Q: What is the target?

A: It is a COMM domain-containing protein from Cuscuta, possibly just one domain of it. The binder is an 82-residue minibinder.

Q: Here are the starting sequences.

Target: MNSGSVWEHLPLLVRANSKESVEYIFQALWRTRKTGLDAADRRLFQEMLNLPGGDSDLDPLLVCLRILIRRCVFEGVKKDEIQMLFPDGVLPELQRLLTLLLQKFQKEWQEDVANDRQQVVLRQGNDNSEA

Binder: SKAIREMVEALKQAGPEPYRDIIRYYAREAMKKYSSEEERRAEIERMVEAAREGFGETFDDEFERILREVAERVAKELAAEQ

Predicted starting complex, target first:
């Protein structure tokens, strides 16, 4: 078990009251991948998950989810291989939930990255023209 | 420290885009044992140096600025909790 301390908090995700709450969490994490969560979203996540420890519970969960999302999008993982991203010891029910969520958003997220790369190329061309 | 080493590893896995949340968690883990501002400030310097060593040329001024900003905020939060 390589990352046991933060990964012990991953099961907190199953405390969500609804499918919509969990989907919102994943969408918000993707939307804020460059900026981090703001205070309003942090409070909202704590409410959606009814976290007894507040930030002490939320922060390690965010670390886990951010790592999983990045690996899902950037490591060339096929849709049917997503379950391989989880460290040892993640409970099967939690693995199934995470797999479905990551599978749902993977293509959209990969397209966002491809669009960002195209925008970087255009900016580099513009910067050269302006120099 | 162990928290600082884990921070660098986690940041490498997650990439730079979500690093504010990762920095926040590990900064708290690294500094929560200290009760003095001076100890926390020294720990922030160790965090910056470890990130500089771990990321090499990709550790730029903006990365350092964000790391310090988040770690200093955590240090203030910890002081207020005492």
């Amino acid at each position: 078990m390589n990352s046991g301390s933060v990964w012990e908090h991953l099961p907190l995700l199953v405390r969500a009251n609804s499918k919509e709450s969990v989907e919102y969490i994943f969408q918000a994490l993707w939307r804020t991948r460059k900026t981090g969560l703001d205070a309003a979203d942090r409070r909202l996540f704590q409410e959606m998950l009814n976290l007894p420890g507040g930030d002490s519970d939320l922060d390690p969960l965010l670390v886990c989810l951010r790592i999983l999302i990045r690996r899902c999008v950037f490591e060339g993982v096929k849709k049917d291989e997503i379950q391989m991203l989880f460290p040892d010891g993640v409970l099967p029910e939690l693995q199934r939930l995470l797999t479905l969520l990551l599978q749902k958003f993977q293509k959209e997220w990969q397209e966002d990255v491809a669009n960002d790369r195209q925008q970087v190329v255009l900016r580099q061309g513009n910067d050269n023209s302006e120099a | 420290s162990k928290a600082i080493r884990e921070m660098v590893e986690a940041l490498k896995q997650a990439g730079p885009e979500p690093y504010r949340d990762i920095i926040r968690y590990y900064a708290r883990e690294a500094m929560k044992k200290y009760s003095s501002e001076e100890e926390r400030r020294a720990e922030i310097e160790r965090m910056v140096e470890a990130a500089r060593e771990g990321f090499g040329e990709t550790f730029d001024d903006e990365f350092e600025r964000i790391l310090r900003e988040v770690a200093e905020r955590v240090a203030k939060e910890l002081a207020a909790e005492q």

Where is the site?

A: It is mostly helical and rich in arginine, including target R42, R66, R70 and R71. It also has an acidic pair, D55 and D59, nonpolar V6, P60, V63 and I67, and a loop at G36 and L37. All structures and outcomes here come from a prediction model rather than measurement, so real binding may differ.

Q: What does P18K/D21N do to the starting design?

A: Binder P18, in a loop, has no steady target contact. D21, on helix 2, forms salt bridges with target R42 and R66, hydrogen-bonds to the L37 backbone and touches G36 and L62. The variant is expected to be a much weaker binder, and the model cannot place it reliably. Removing an acid and adding a base probably suits these arginines poorly, though the two effects cannot be separated.

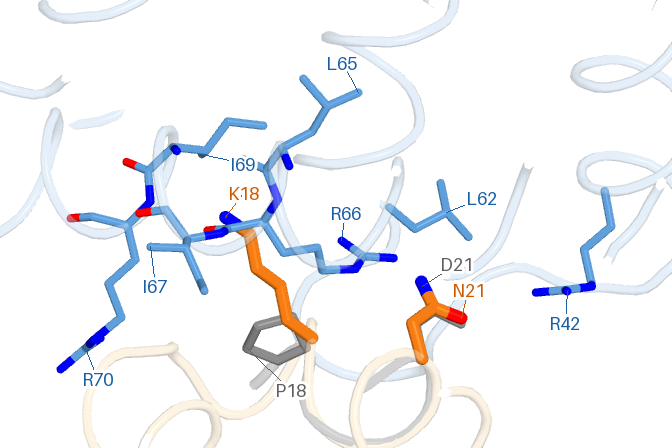
P18K/D21N is overlaid on the earlier pose near target R42, R66 and R70, with old side chains gray, new ones orange and target residues blue. The close-ups each come from a single predicted structure, whose polar contacts are dashed; a bond that most other predictions lack is treated as absent in the text.

Q: And D21S alone?

A: This replaces the same salt-bridging aspartate and brings a large predicted loss, again without a dependable pose. Serine is short and neutral, so it presumably cannot hold the arginines.

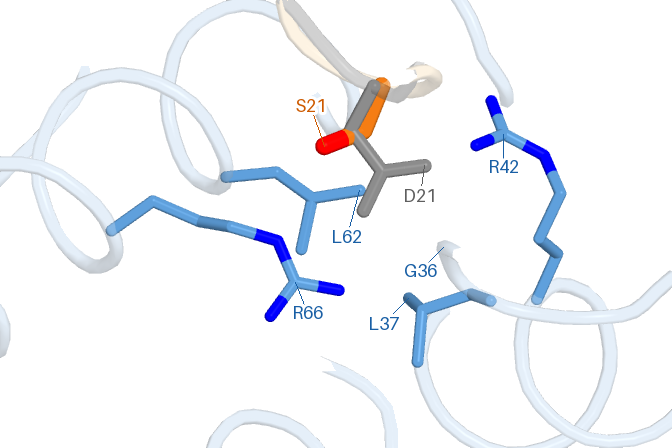
D21S is overlaid on the earlier pose beside target L37, R42 and R66.

Q: What about P18Q?

A: The proline makes no lasting contact. With glutamine, the design is expected to be a stronger binder and becomes the running best. Q18 rests against target R66 and hydrogen-bonds to both its side chain and backbone, which likely anchors the loop. Binder Q13 also gains a hydrogen bond to target R71 and binder E17 reaches target F74, while binder A14 loses its backbone hydrogen bond to R70.

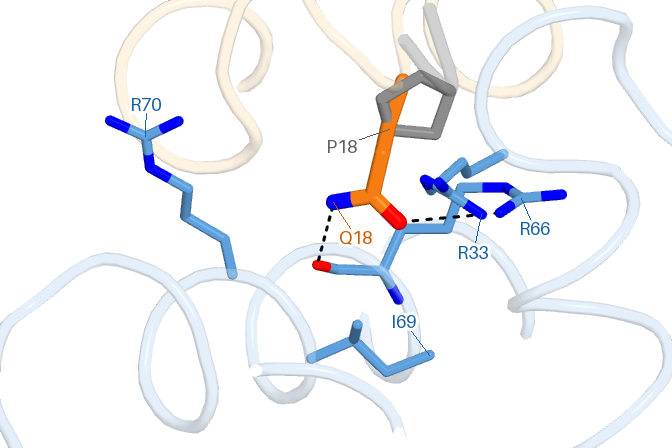
P18Q is shown with target R33, R66 and R70.

Q: How does Q13F/R20K compare with that?

A: Binder Q13, on helix 1, touches target I67 and bonds to R71; binder R20, on helix 2, lies against target T35. The predicted loss is large, and no trustworthy pose emerges. Phenylalanine cannot keep that hydrogen bond and lysine lacks arginine's broad tip, so either could be responsible.

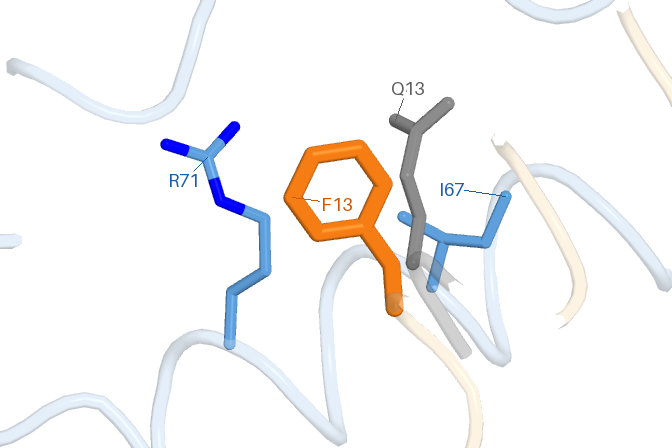
Q13F is shown with target I67 and R71.

Q: What happens with Q18E?

A: It replaces the amide bonded to target R66 with an acid. A much weaker binder is expected. E18 touches R66 and R70 and forms a salt bridge with R70, but the hydrogen bonds to R66 vanish, and binder E17 shifts from target F74 to R33 and K34. Apparently the charge pair does not make up for glutamine's bonds.

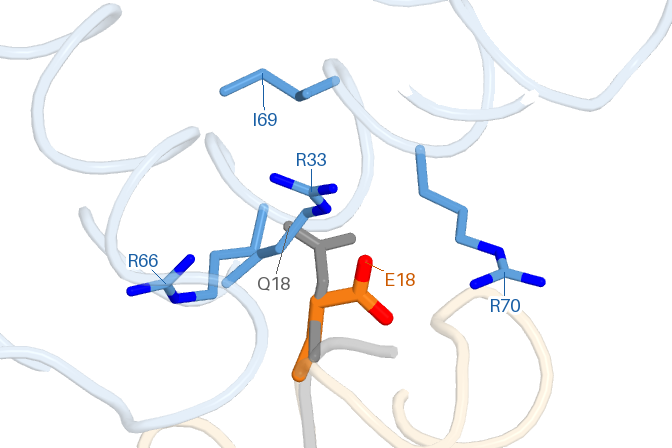
Q18E is shown with target R33, R66 and R70.

Q: And Q18I?

A: The glutamine that holds target R66 becomes branched and nonpolar, for a large predicted loss. I18 only grazes target R33 and K34. The loop rearranges: binder A14 and P16 meet R70, binder Y19 meets R33, and Q13 leaves target I67. Losing the polar anchor may let the loop slip.

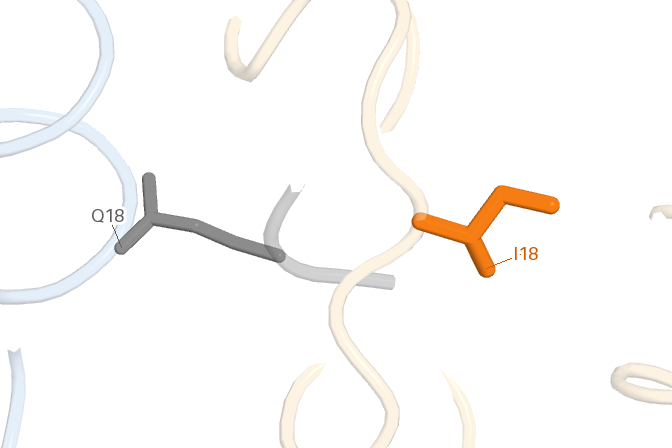
Q18I is shown with the old binder overlaid on the new pose, and no target residue near enough to draw.

Q: What about Q18R/R24K?

A: Besides the glutamine at target R66, this changes binder R24 on helix 2, which forms salt bridges with target D55 and D59 while lying against the like-charged R42. The variant is expected to be a far weaker binder, and its placement is uncertain. R18 may be repelled by the target's arginines, and K24 may span the two acids less well, but neither is isolated.

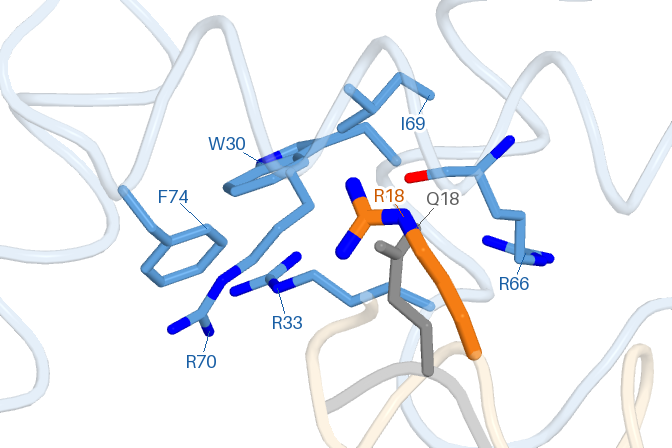
Q18R is overlaid on the earlier pose near target R33, R66 and R70.

Q: How does Q18Y fare?

A: An aromatic ring replaces the amide bonded to target R66, and the predicted loss is large. Y18 lies against R33, R66 and R70 without those hydrogen bonds. Binder Q13 loses its bond to R71, E17 leaves F74, and Y26 leaves V63. Bulk seems a poor substitute for well-placed polar bonds.

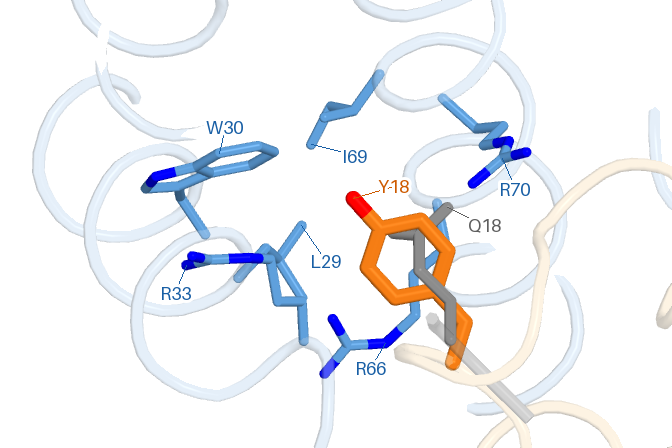
Q18Y is shown with target W30, R33, R66 and R70.

Q: What does A14S/I44V do?

A: Binder A14, on helix 1, brushes target R66, I67 and R70; binder I44, on helix 3, has no steady target contact. A weaker binder is expected. S14 still skims I67 and R70, V44 stays clear, and binder E17 loses a salt bridge with R70. That may contribute, but neither mutation is tested alone.

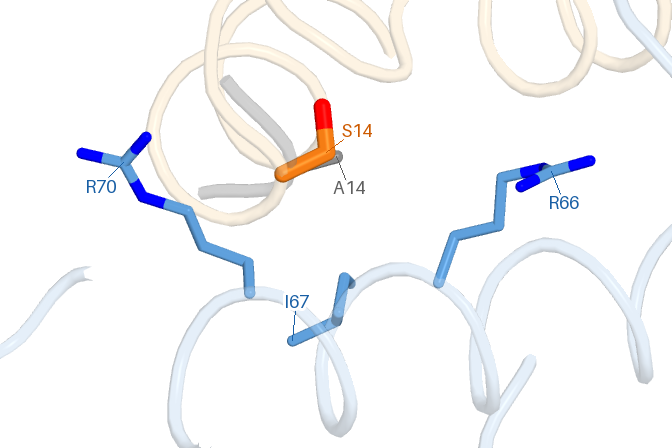
A14S is shown with target R66, I67 and R70.

Q: And R24D?

A: This reverses the charge of the binder residue paired with target D55 and D59. The result is a large predicted loss with no convincing pose. Repulsion from the two acids probably outweighs any attraction to target R42.

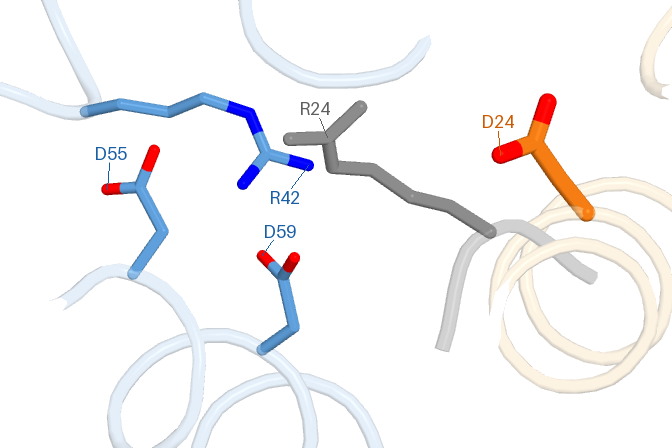
R24D is shown with target R42, D55 and D59.

Q: What about A10G/M47L?

A: Binder A10, on helix 1, lightly touches target V63 and I67, while M47, on helix 3, makes no lasting target contact. Together the mutations give a predicted gain and join Q18 in the running best. Neither new residue steadily touches the target, so contacts explain neither the gain nor which mutation supplies it.

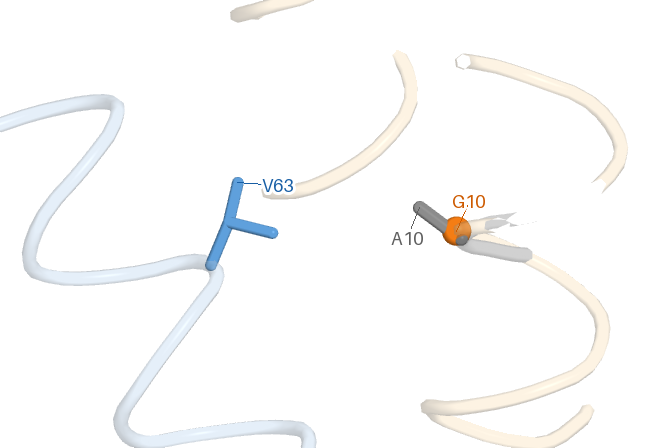
A10G is shown with target V63.

Q: What does D21N do on this background?

A: Here binder D21 touches target G36, bonds to the L37 backbone and forms a salt bridge with R66. The variant is expected to be a much weaker binder and has no reliable pose. Asparagine keeps roughly the same shape, which suggests that the negative charge is what matters.

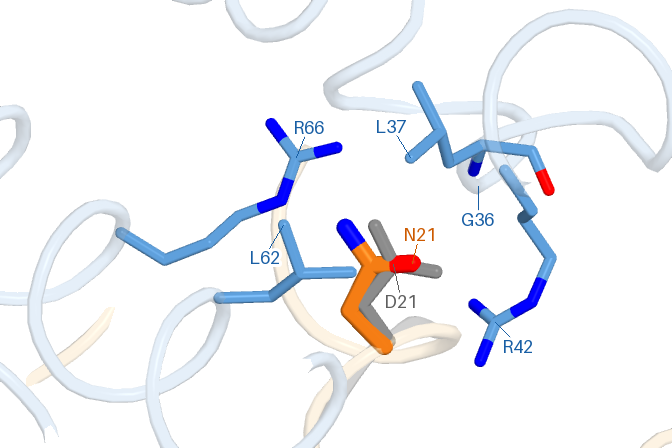
D21N is overlaid on the earlier pose beside target L37, R42 and R66.

Q: And K2R/Y19D?

A: Neither binder K2, on helix 1, nor Y19, in the loop, has a steady target contact. The pair brings a large predicted loss. D19 forms salt bridges with target R66 and R70, and R2 grazes target G4, but binder Q13 loses I67 and R71, and E17 loses F74. The new bridges may come at the cost of the surrounding fit, though K2R clouds the reading.

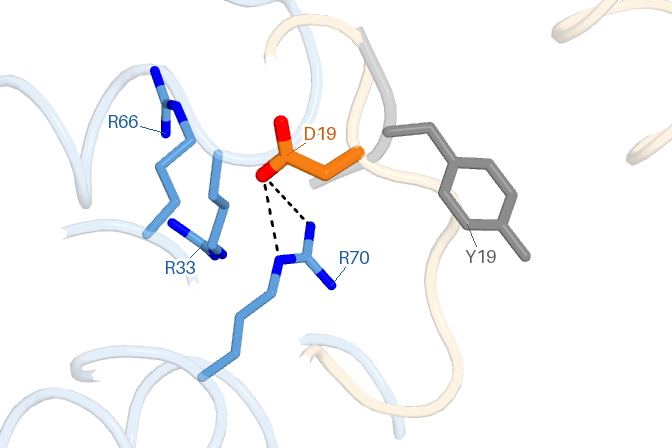
Y19D is shown with target R33, R66 and R70.

Q: How about Q18P/A42K?

A: Binder Q18 rests on target R66 and bonds to its backbone; A42, on helix 3, has no steady contact. A far weaker binder is expected. P18 just brushes target K34, and K42 stays clear. Binder A14 bonds to R70 and Y19 meets R33, but the contacts with R71 and F74 go. Losing the glutamine anchor is a plausible cause.

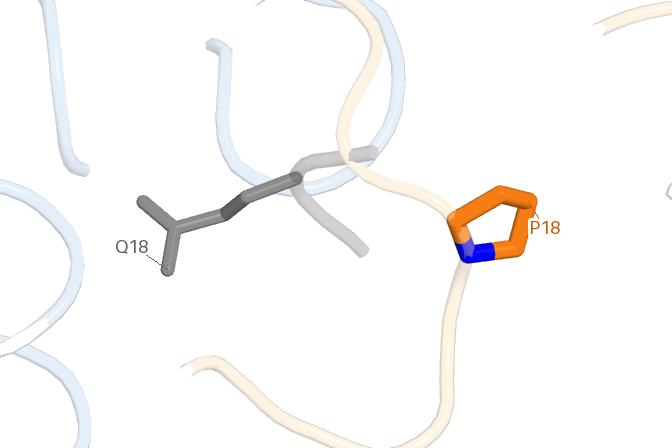
Q18P is shown with the old binder overlaid on the new pose, and no target residue within drawing range.

Q: What happens with Y19A/I22Q?

A: Binder Y19 has no lasting target contact, and I22, on helix 2, sits against target V63. The predicted loss is large. A19 stays clear and Q22 still touches V63, so contacts say little. A polar amide may suit valine poorly, or the tyrosine may help shape the loop.

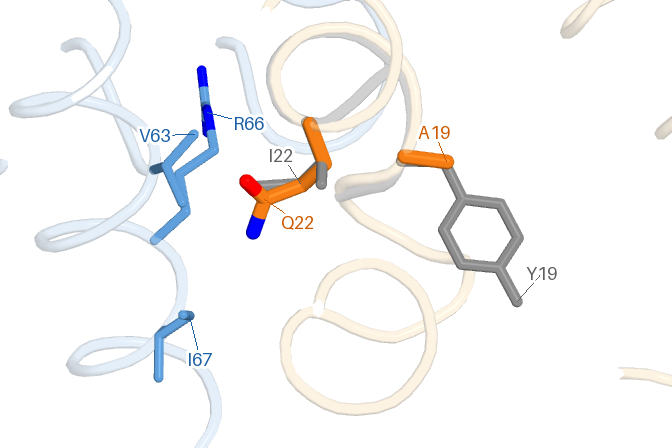
Y19A/I22Q is shown with target V63, R66 and I67.

Q: And Q18P by itself?

A: It removes the glutamine bonded to the backbone of target R66, and a much weaker binder is expected. P18 makes no steady contact, and binder Q13 and E17 lose R71 and F74. The earlier loss therefore does not require A42K; the loop likely just lacks a hold on R66.

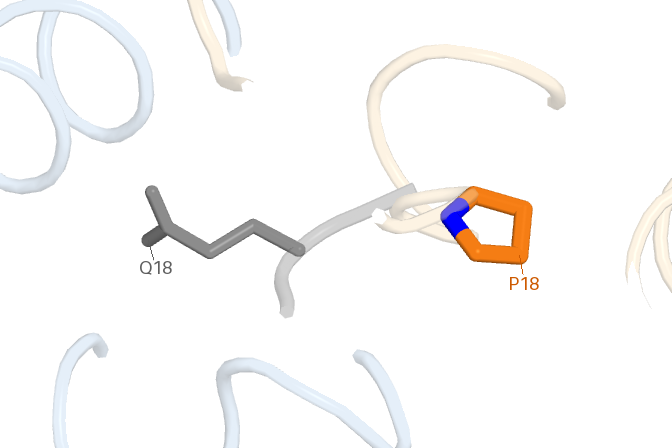
Q18P appears with the old binder overlaid on the new pose, and no target residue close enough to draw.

Q: What about Q18L?

A: Leucine replaces the same glutamine at target R66, giving a large predicted loss and no settled pose. It is similar in size, but presumably suffers because its side chain cannot form hydrogen bonds.

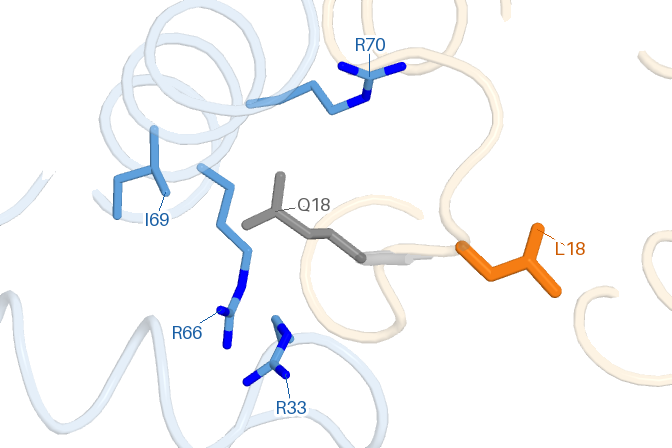
Q18L is shown with target R33, R66 and R70.

Q: And Q18P/Y19D?

A: Binder Q18 holds target R66, while Y19 has no steady contact. This variant is expected to be a stronger binder and becomes the running best. D19 lies against R66 and R70 and forms a salt bridge with R70. P18 grazes R70 and binder A14 settles against it, although the R71 and F74 contacts go. Since Q18P alone is a predicted loss, Y19D makes the difference here, likely by taking over as the loop's anchor. Proline may position it better than glutamine does, but the earlier D19 variant also carries K2R.

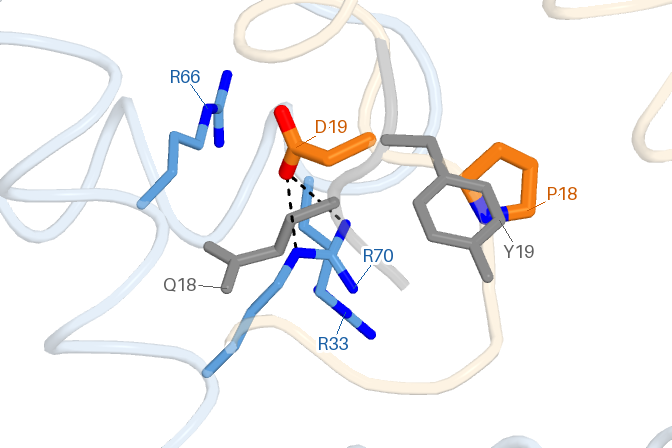
Q18P/Y19D is shown with target R33, R66 and R70, with the old binder overlaid on the new pose.

Q: What does R24M do?

A: Binder R24 pairs with target D55 and D59, next to R42. The mutation gives a predicted loss. M24 only skims R42 and D59, so giving up the salt bridges seems to cost more than easing the repulsion from R42 returns.

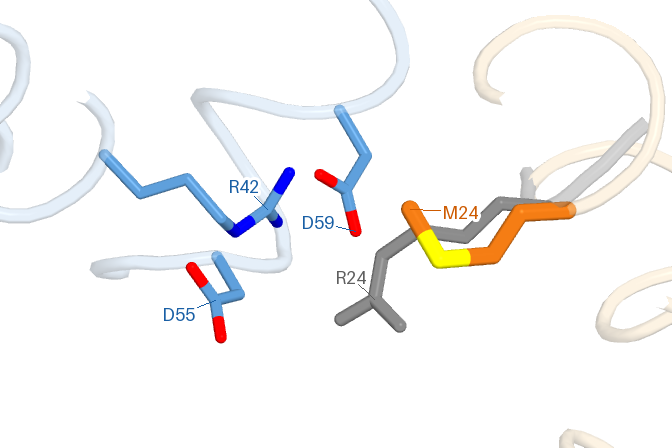
R24M is shown with target R42, D55 and D59.

Q: Which design is best overall?

A: It is the start with A10G/Y19D/M47L, position 18 having returned to proline. It is expected to be a much stronger binder than the start, and its interface is predicted with confidence.

Final sequence: SKAIREMVEGLKQAGPEPDRDIIRYYAREAMKKYSSEEERRAEIERLVEAAREGFGETFDDEFERILREVAERVAKELAAEQ

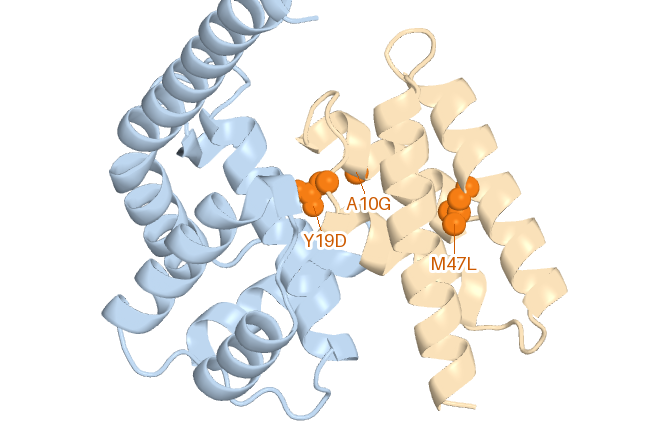
The final complex shows the target in pale blue and the binder in pale orange, with side chains that differ from the start as orange spheres.

Q: What does this target want from a binder?

A: The predictions favor an aspartate at binder position 21, facing target R66 and the L37 backbone, and an arginine at 24, facing D55 and D59. They also favor a polar anchor from the loop to R66 or R70: Q18 or, better here, D19 beside P18.

Around these, binder I22 and Y25 cover target V63, with Y25 also reaching V6 and P60. Binder Q13 meets I67, A14 meets R70, and R20 meets K34 and T35. None of these five is tested alone, so keeping them is a cautious choice.

The predictions argue against neutralizing position 21, removing or reversing the charge at 24, and replacing Q18 with glutamate, isoleucine, leucine or tyrosine. A new salt bridge is not enough by itself, and neighboring loop positions are best judged together.